# A minibinder for a charged pocket and the ridge beside it

How does a small protein grip a surface that is part positively charged pocket and part exposed ridge, where hydrophobic side chains alternate with charged ones? Burying a charge costs it its water, so each needs a suitable partner. That is the problem posed by our target, a bacterial protein with a tyrosine-specific protein phosphatase domain.

Target sequence: MDAASRQAPRTRGEPSVGPSLRHWGVVWERRLTRSGIPKDDLAWQWLRGQGVRSIVTFRMQNDTDYGRFGFERVLRLPISGNPPANPPRRDQAEEFLRFIQDPQNAPVHMHCNSGRDRTGMMAALARYSIDGWPMEKAIEEARSYRHGEDLPPKRMAWLYKWARQHKPGSHRLNR

Starting binder: QDFPPFTREERRAFYLLYAAYEDGLLPSSPGIEEFKKQFRAYNRYLYERRRARGDDDDDDDFFFDDDDD

Predicted starting complex, target first:
């Protein structure tokens, strides 16, 4: 019996009650959530039971059979740690921003390994590019999942480069 | 290599300079080449420090773990 399937993971800043959903967070209520990779079938089943239709993964490994849990769509955007802490490519960022805004894909859950670094970088990208947050605010949210530490330097630099090239909210789709 | 603890403002300036380099806004020079080397060294230094501390690491493709096969 899985008591964890009866409890929703908390939003960031609340007491944790979620099993194996490390570093859980809500980006857009009922539309976009984030975590580290679920560590057991029950955590995956819980996500599906909450209505999650689509998964975005930033892991290089293709080692999870998302289909057996009933997820309808999987977007793979592998971001390498070799050499350490690579940023995404521009085409990966553009595809991500389109995917998470398409209502046919919602609700979306995104994950990397830890849920704090690659996911944090991409959450900051979404906050800046769609929600129109100043990049410093988006980065501060990423820091809050990392005990106040910056994302790795190459990923921080990439976000600042993105902010130089695009205005806040530049990728918001009116649907 | 070791790096002193930088302030948030110093780190931001460091990141912005690297971003300008990546945008092609900095002309080639020996000073820019040295900066690039220092930036990459800093990135690796922080990565290695996290590993040495046993932090929950995100970049799981950098570990040689047979479970990934």
């Amino acid at each position: 019996m899985d008591a964890a399937s009866r409890q929703a993971p908390r939003t960031r800043g609340e007491p944790s009650v979620g099993p194996s959903l490390r570093h859980w967070g809500v980006v857009w209520e009922r539309r976009l959530t984030r975590s580290g990779i679920p560590k057991d079938d029950l955590a995956w089943q819980w996500l599906r039971g909450q209505g999650v239709r689509s998964i975005v993964t930033f892991r290089m490994q293709n080692d999870t059979d998302y289909g057996r849990f009933g997820f309808e769509r999987v977007l793979r955007l592998p971001i390498s740690g070799n050499p350490p802490a690579n940023p995404p490519r521009r085409d990966q960022a553009e595809e991500f921003l389109r995917f998470i805004q398409d209502p046919q894909n919602a609700p979306v859950h995104m994950h990397c390994n830890s849920g704090r670094d690659r996911t944090g970088m991409m959450a900051a990208l979404a906050r800046y590019s769609i929600d129109g947050w100043p990049m410093e605010k988006a980065i501060e949210e990423a820091r809050s999942y990392r005990h106040g530490e910056d994302l790795p330097p190459k990923r921080m630099a990439w976000l600042y480069k993105w902010a130089r090239q695009h205005k806040p909210g530049s990728h918001r789709l009116n649907r | 290599q070791d790096f002193p603890p930088f302030t948030r403002e110093e780190r931001r300036a460091f990141y912005l300079l690297y971003a300008a380099y990546e945008d092609g806004l900095l002309p080639s020079s020996p000073g820019i080449e040295e900066f690039k080397k220092q930036f990459r060294a800093y990135n690796r230094y922080l990565y290695e420090r996290r590993r040495a501390r046993g932090d929950d690491d995100d970049d799981d493709d950098f570990f040689f773990d047979d479970d990934d096969d």

The binder lays two helices against the ridge around the target's Pro153 and Tyr160, and sends an aspartate-rich tail toward the pocket at the target's Cys112 and Arg118. Every structure and binding outcome here is a computed prediction, and none comes from an assay. Each variant is built from, and compared with, the best design so far, called the parent.

## Helix 1 and the acidic tail

If Y15R, D59F and D61V are made together, binding is likely to be far poorer. In the parent, Tyr15 lies across the target's Pro153, Met156, Ala157 and Tyr160 and hydrogen-bonds to Asp150. In the tail, Asp59 pairs with the target's Arg118 and Arg155, and Asp61 hydrogen-bonds to its Ser80. The variant has no reliable pose, so the blame cannot be divided.

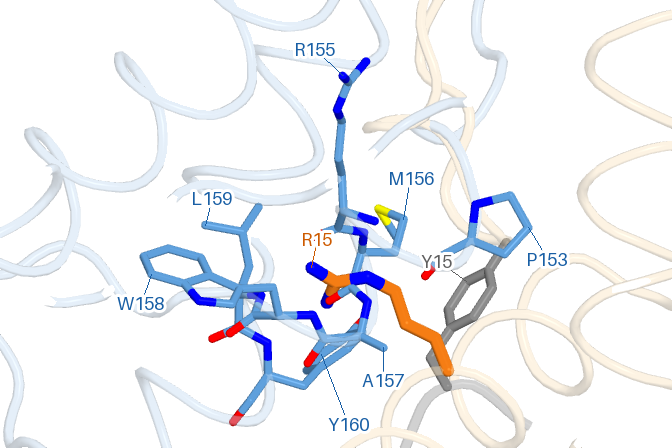
Y15R overlaid on the parent's pose near Pro153, Met156 and Tyr160, with the old side chain gray, the new one orange and target residues blue. In every panel, a dashed line is a polar contact in that particular model; some don't hold up in repeat predictions, and the text doesn't count them.

For A19V, R44Y and D57L, the predicted binding call is much weakened. Ala19 sits against the target's Tyr160 and Lys161, Arg44 grazes its Pro84, and the backbone of Asp57 bonds to its Asn113. Valine might crowd the alanine's spot, but again no trustworthy pose emerges.

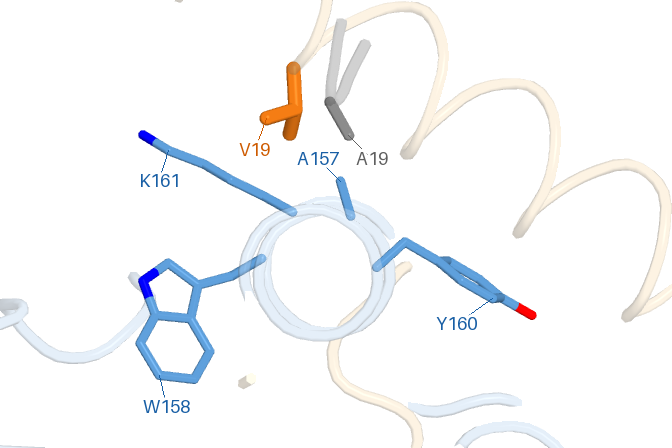
A19V overlaid on the parent's pose beside the target's Tyr160 and Lys161.

Carrying Y15F, the binder is predicted to be impaired. Phenylalanine keeps the ring's packing but loses the hydrogen bond to the target's Asp150, which suggests that the hydroxyl matters.

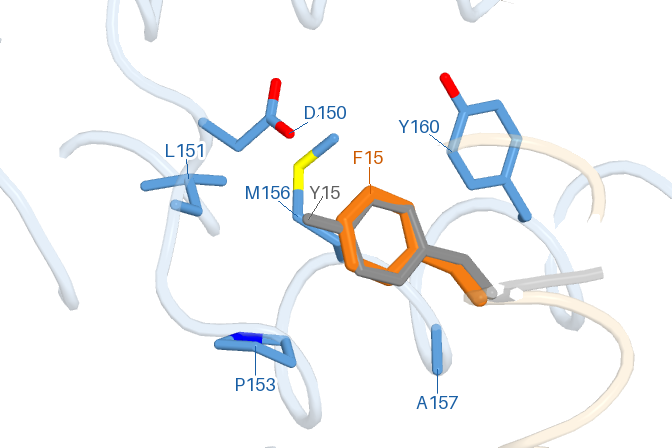
Y15F among the target's Asp150, Pro153, Met156 and Tyr160.

As far as predicted binding goes, combining A19Y, D23E and R50Q is highly detrimental. The bulky Tyr19 touches the target's Ala157 in place of Tyr160, and Glu23 loses the aspartate's links to the target's Arg164 and Gln165. On helix 2, Gln50 turns a like-charge encounter with the target's Arg146 into a hydrogen bond, but the pose shifts and that apparent gain is not enough.

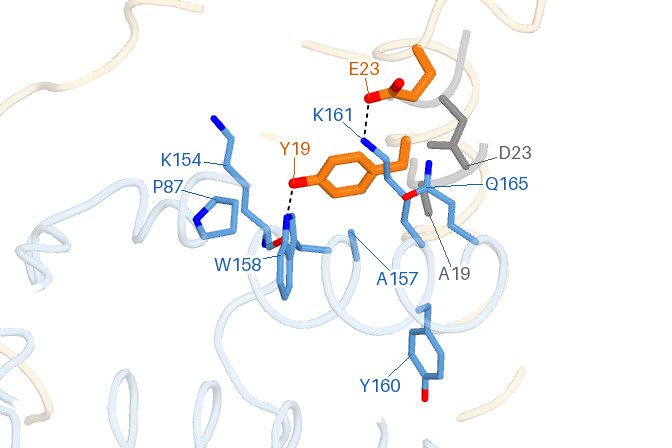
A19Y and D23E near the target's Ala157, Tyr160, Lys161 and Gln165.

If Y18F is made, binding is likely to be poorer. Either ring rests on the target's Ala157, although the binder's Phe39 now loses touch with Lys154. The contacts do not clearly explain why the hydroxyl helps.

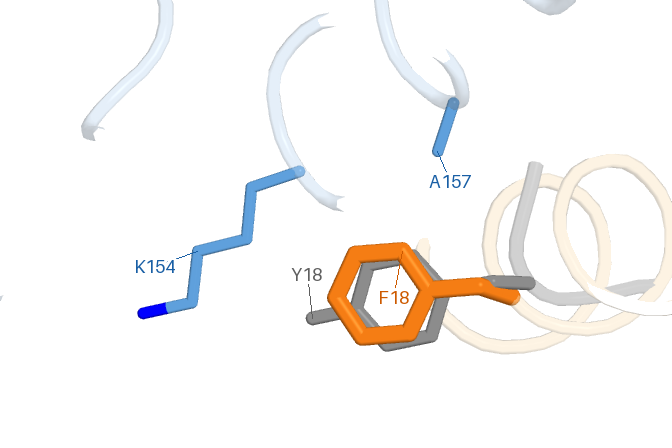
Y18F beside the target's Lys154 and Ala157.

With D23Q, D58N and D68P, the prediction is weakened binding. The parent's Asp58 occupies the pocket, pairing with the target's Arg118 and hydrogen-bonding to the backbone of Asn113, Ser114 and Arg118, much as a phosphate might. Neutral Asn58 only brushes Ser114, and the pose moves. Gln23 reduces the salt bridge with the target's Arg164 to a hydrogen bond, while position 68 stays peripheral. Lost charge is a plausible cause.

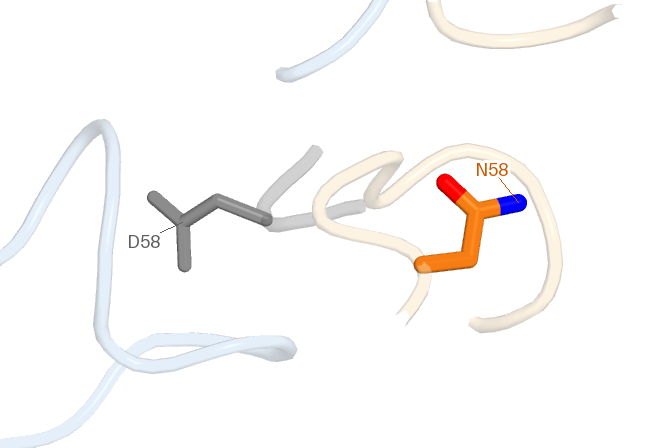
D58N with the parent overlaid on the new pose, where no target residue is near enough to draw.

## The two helices around Asp150 and Pro153

Carrying R8N, D23E and N43Y, the binder is expected to be severely impaired. Asn8 gives up a salt bridge with the target's Glu140, and Glu23 pairs with its Lys161 instead of Arg164. On helix 2, Tyr43 still touches the target's Pro153 but lacks the asparagine's hydrogen bonds to the backbone of Pro84 and Lys154. The pose shifts, and any of these changes could be responsible.

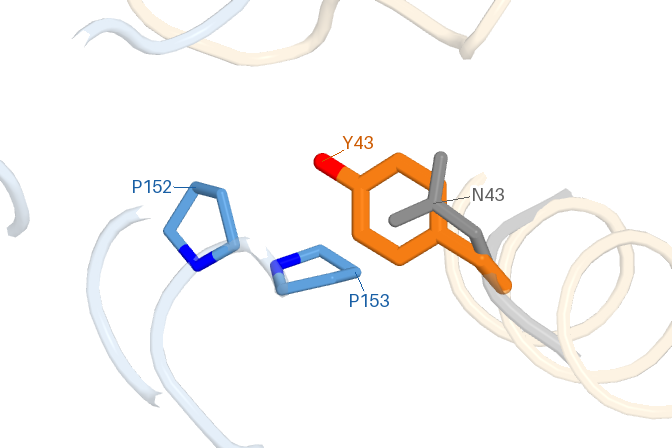
N43Y near the target's Pro152 and Pro153, with the parent overlaid on the new pose.

For modelled binding, the combination of L25F, R44Q and L46F is detrimental. Phe46 extends the leucine's contact with the target's Pro153 to Leu151 and Pro152. Phe25 loses a faint contact with the target's Arg164, and Gln44 grazes its Pro84 as the arginine did. Wider packing at one position does not guarantee a better design.

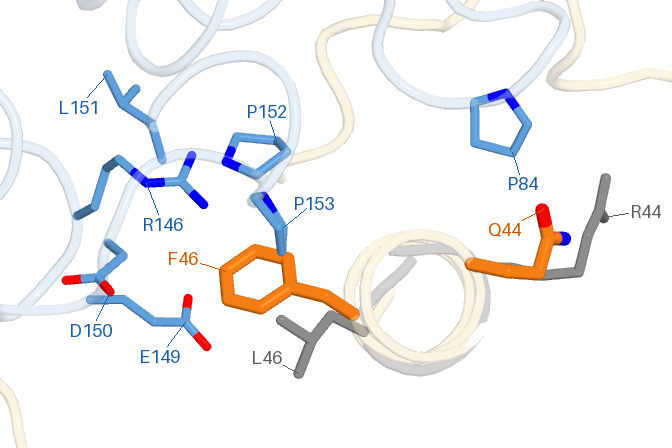
L46F and R44Q near the target's Pro84, Leu151, Pro152 and Pro153.

If Y42R is made, binding is likely to be far poorer. Tyr42 packs against the target's Pro153, and with arginine there is no dependable pose. Aromatic faces suit proline rings, and a flexible, charged chain is probably a poor substitute.

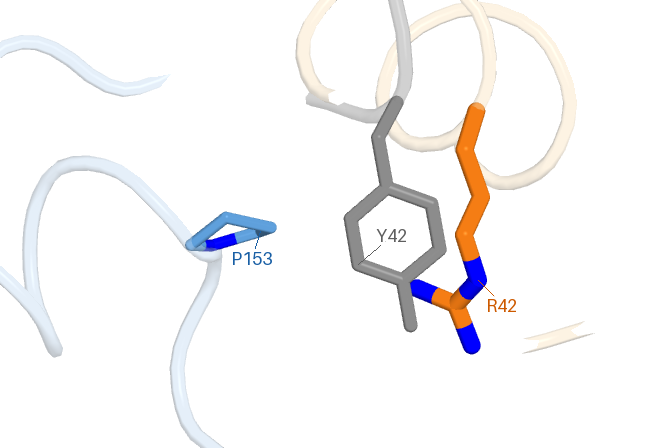
Y42R overlaid on the parent's pose at the target's Pro153.

The computed call for R11Q is greatly weakened binding. Arg11 on helix 1 forms a salt bridge with the target's Asp150 despite lying near the positive Arg143. Glutamine hydrogen-bonds to Arg143 but abandons Asp150, so the ion pair appears to be worth more than relief from repulsion.

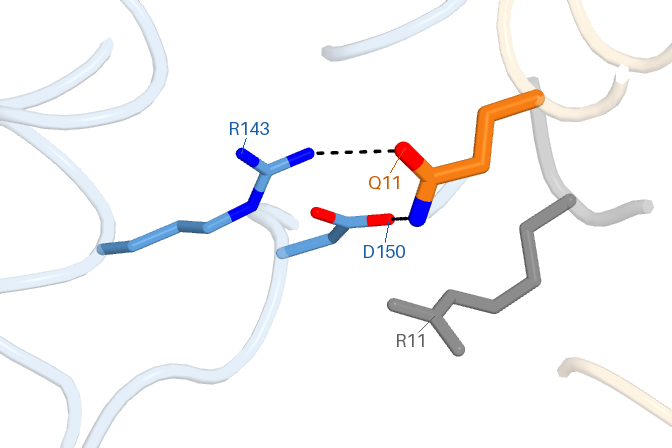
R11Q beside the target's Arg143 and Asp150.

Carrying F39V, the binder is predicted to be badly impaired. Phe39 on helix 2 covers the target's Pro153 and Lys154, whereas valine reaches only the proline and the pose shifts. Hydrophobicity seems insufficient here without the ring's reach.

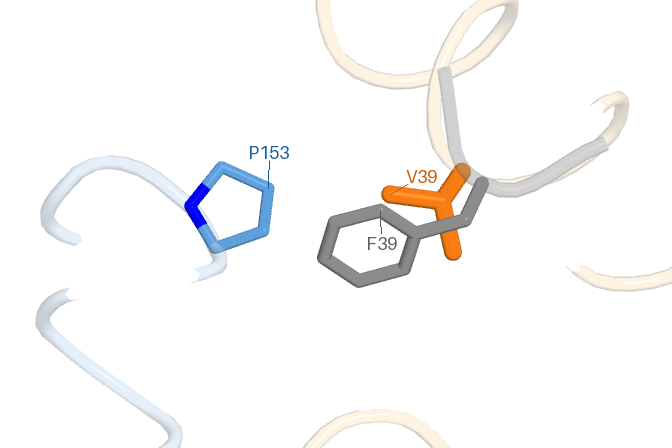
F39V at the target's Pro153, with the parent overlaid on the new pose.

In predicted binding, Y15A, R53I and D61Q together are strongly detrimental. They remove the broad Tyr15 ring, the salt bridge from Arg53 to the target's Glu149, and the carboxylate beside its Ser80. With no credible pose, the individual costs remain unknown.

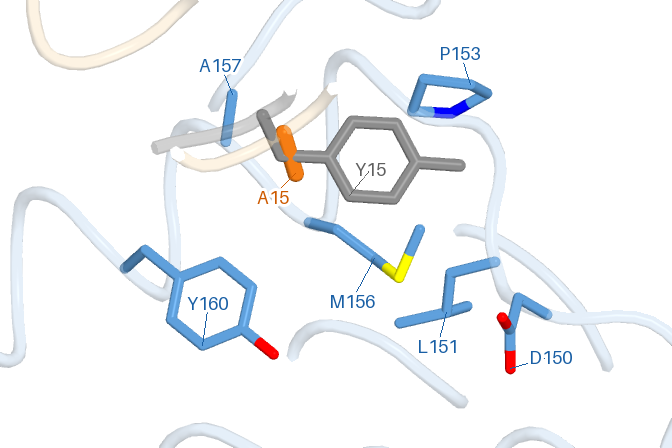
Y15A among the target's Asp150, Pro153, Met156 and Tyr160.

## The Lys161 edge and the helix faces

If E22L is made, binding is likely to be better. Glu22 on helix 1 scarcely reaches the target's Lys161, while leucine packs against it. Lysine's charge sits at the tip of a hydrocarbon stem, which may explain why a nonpolar neighbor does better than an acid that forms no salt bridge. This variant becomes the parent.

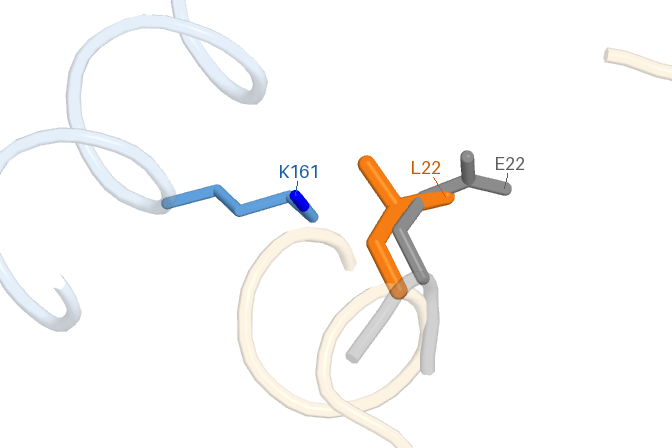
E22L beside the target's Lys161.

For R12E, N43V and F63N, the prediction is much weaker binding than the new parent's. Glu12 turns a salt bridge with the target's Glu136 into a meeting of like charges, and Val43 cannot make the asparagine's hydrogen bonds. In the tail, Asn63 trades packing on the target's Asn82 for a backbone hydrogen bond. The binder's Leu22 also loses its contact with Lys161.

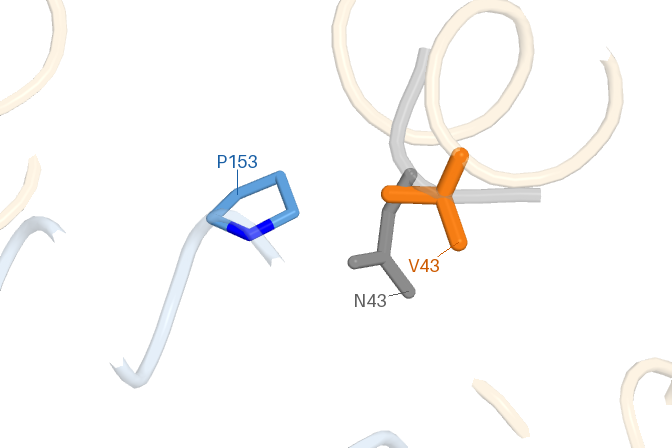
N43V at the target's Pro153, with the parent overlaid on the new pose.

Carrying L16I, L22M and F39M, the binder is expected to be heavily impaired. Ile16 keeps the leucine's contact with the target's Tyr160, but Met22 leaves its Lys161 and Met39 holds Pro153 without Lys154. All three swaps stay hydrophobic, so shape probably matters, though none is isolated.

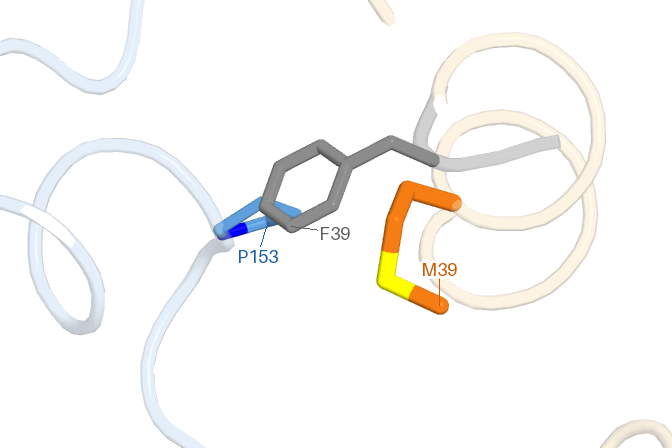
F39M at the target's Pro153, with the parent overlaid on the new pose.

As far as predicted binding goes, L25S, Y45W and D61V together are beneficial. Ser25, in the loop after helix 1, hydrogen-bonds to the target's Arg164, which leucine only skimmed. Position 45 makes no lasting target contact with either ring. In this parent Asp61 merely grazes the target's Gln61, so valine gives up little. The serine is an attractive explanation, but cannot be credited alone. All three mutations carry forward into the new parent.

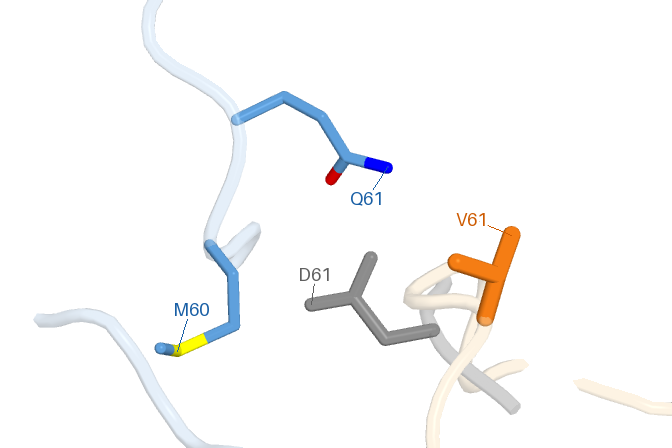
D61V near the target's Met60 and Gln61.

If N43V is made by itself, binding is likely to be far poorer. Valine packs on the target's Pro84 and Pro153 but loses the hydrogen bonds to the backbone of Pro84 and Lys154. Asparagine appears to fasten those two stretches together in a way that packing cannot replace.

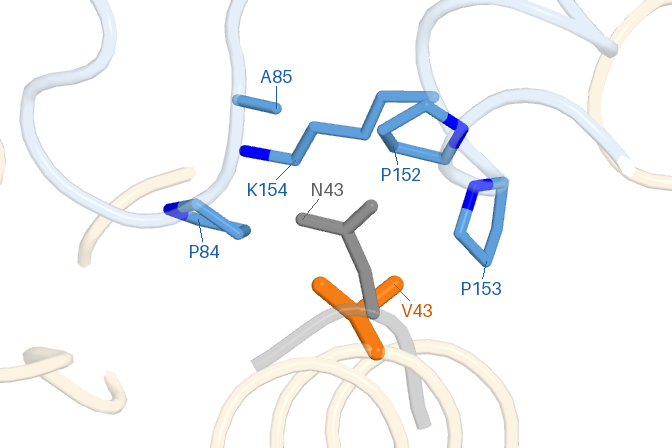
N43V among the target's Pro84, Pro153 and Lys154.

The computed call for L22Y is sharply weakened binding. Tyrosine still contacts the target's Lys161, but the pose shifts, and the binder's Asp23, Phe39 and Asn43 each lose a contact. The ring may be too bulky for a place that leucine fits.

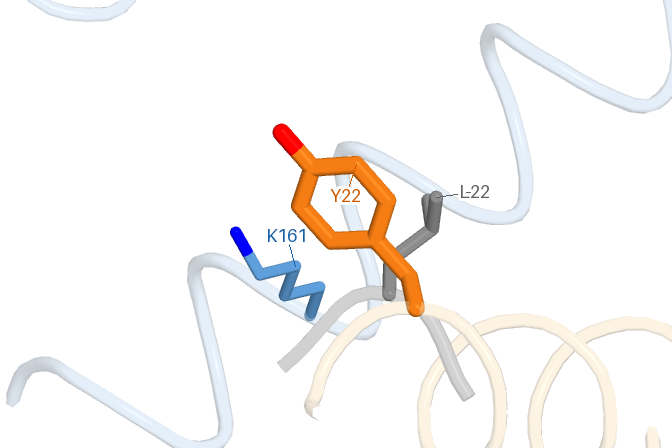
L22Y beside the target's Lys161.

## The whole interface

The best design carries E22L, L25S, Y45W and D61V. It has a confidently modelled interface and is predicted to bind far better than the start.

Final binder: QDFPPFTREERRAFYLLYAAYLDGSLPSSPGIEEFKKQFRAYNRWLYERRRARGDDDDDDVFFFDDDDD

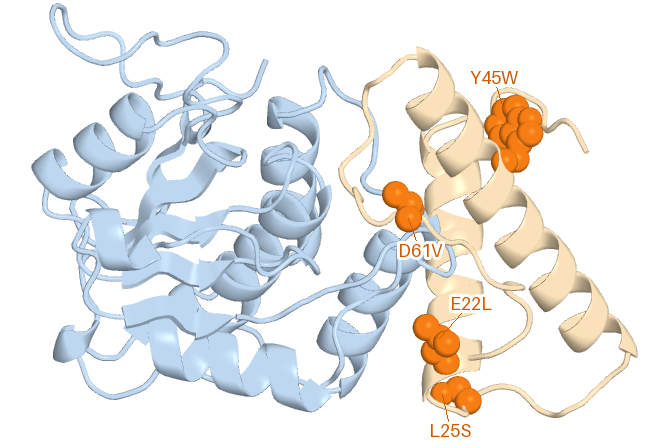
The final complex, with the target pale blue, the binder pale orange and the mutated side chains as orange spheres.

On the ridge, the predictions favor aromatic rings at binder positions 15, 39 and 42 around the target's Pro153, with tyrosine preferred to phenylalanine at 15 and 18. They favor Arg11 for its salt bridge to the target's Asp150, Asn43 for its bonds to the target's backbone, and leucine at 22 against the target's Lys161. Support for Ala19, Asp23, Ser25 and the salt bridges of Arg8 and Arg12 is weaker, since these change only alongside other mutations.

The pocket appears to want a carboxylate. In the final model the tail has slid by one residue, so the binder's Asp57 takes the place first held by Asp58, while Asp58 and Asp59 also pair with target arginines.

The predictions argue against shrinking or charging the rings around Pro153, putting tyrosine at 22, or trading the polar links at 11, 15 and 43 for side chains that cannot reproduce them.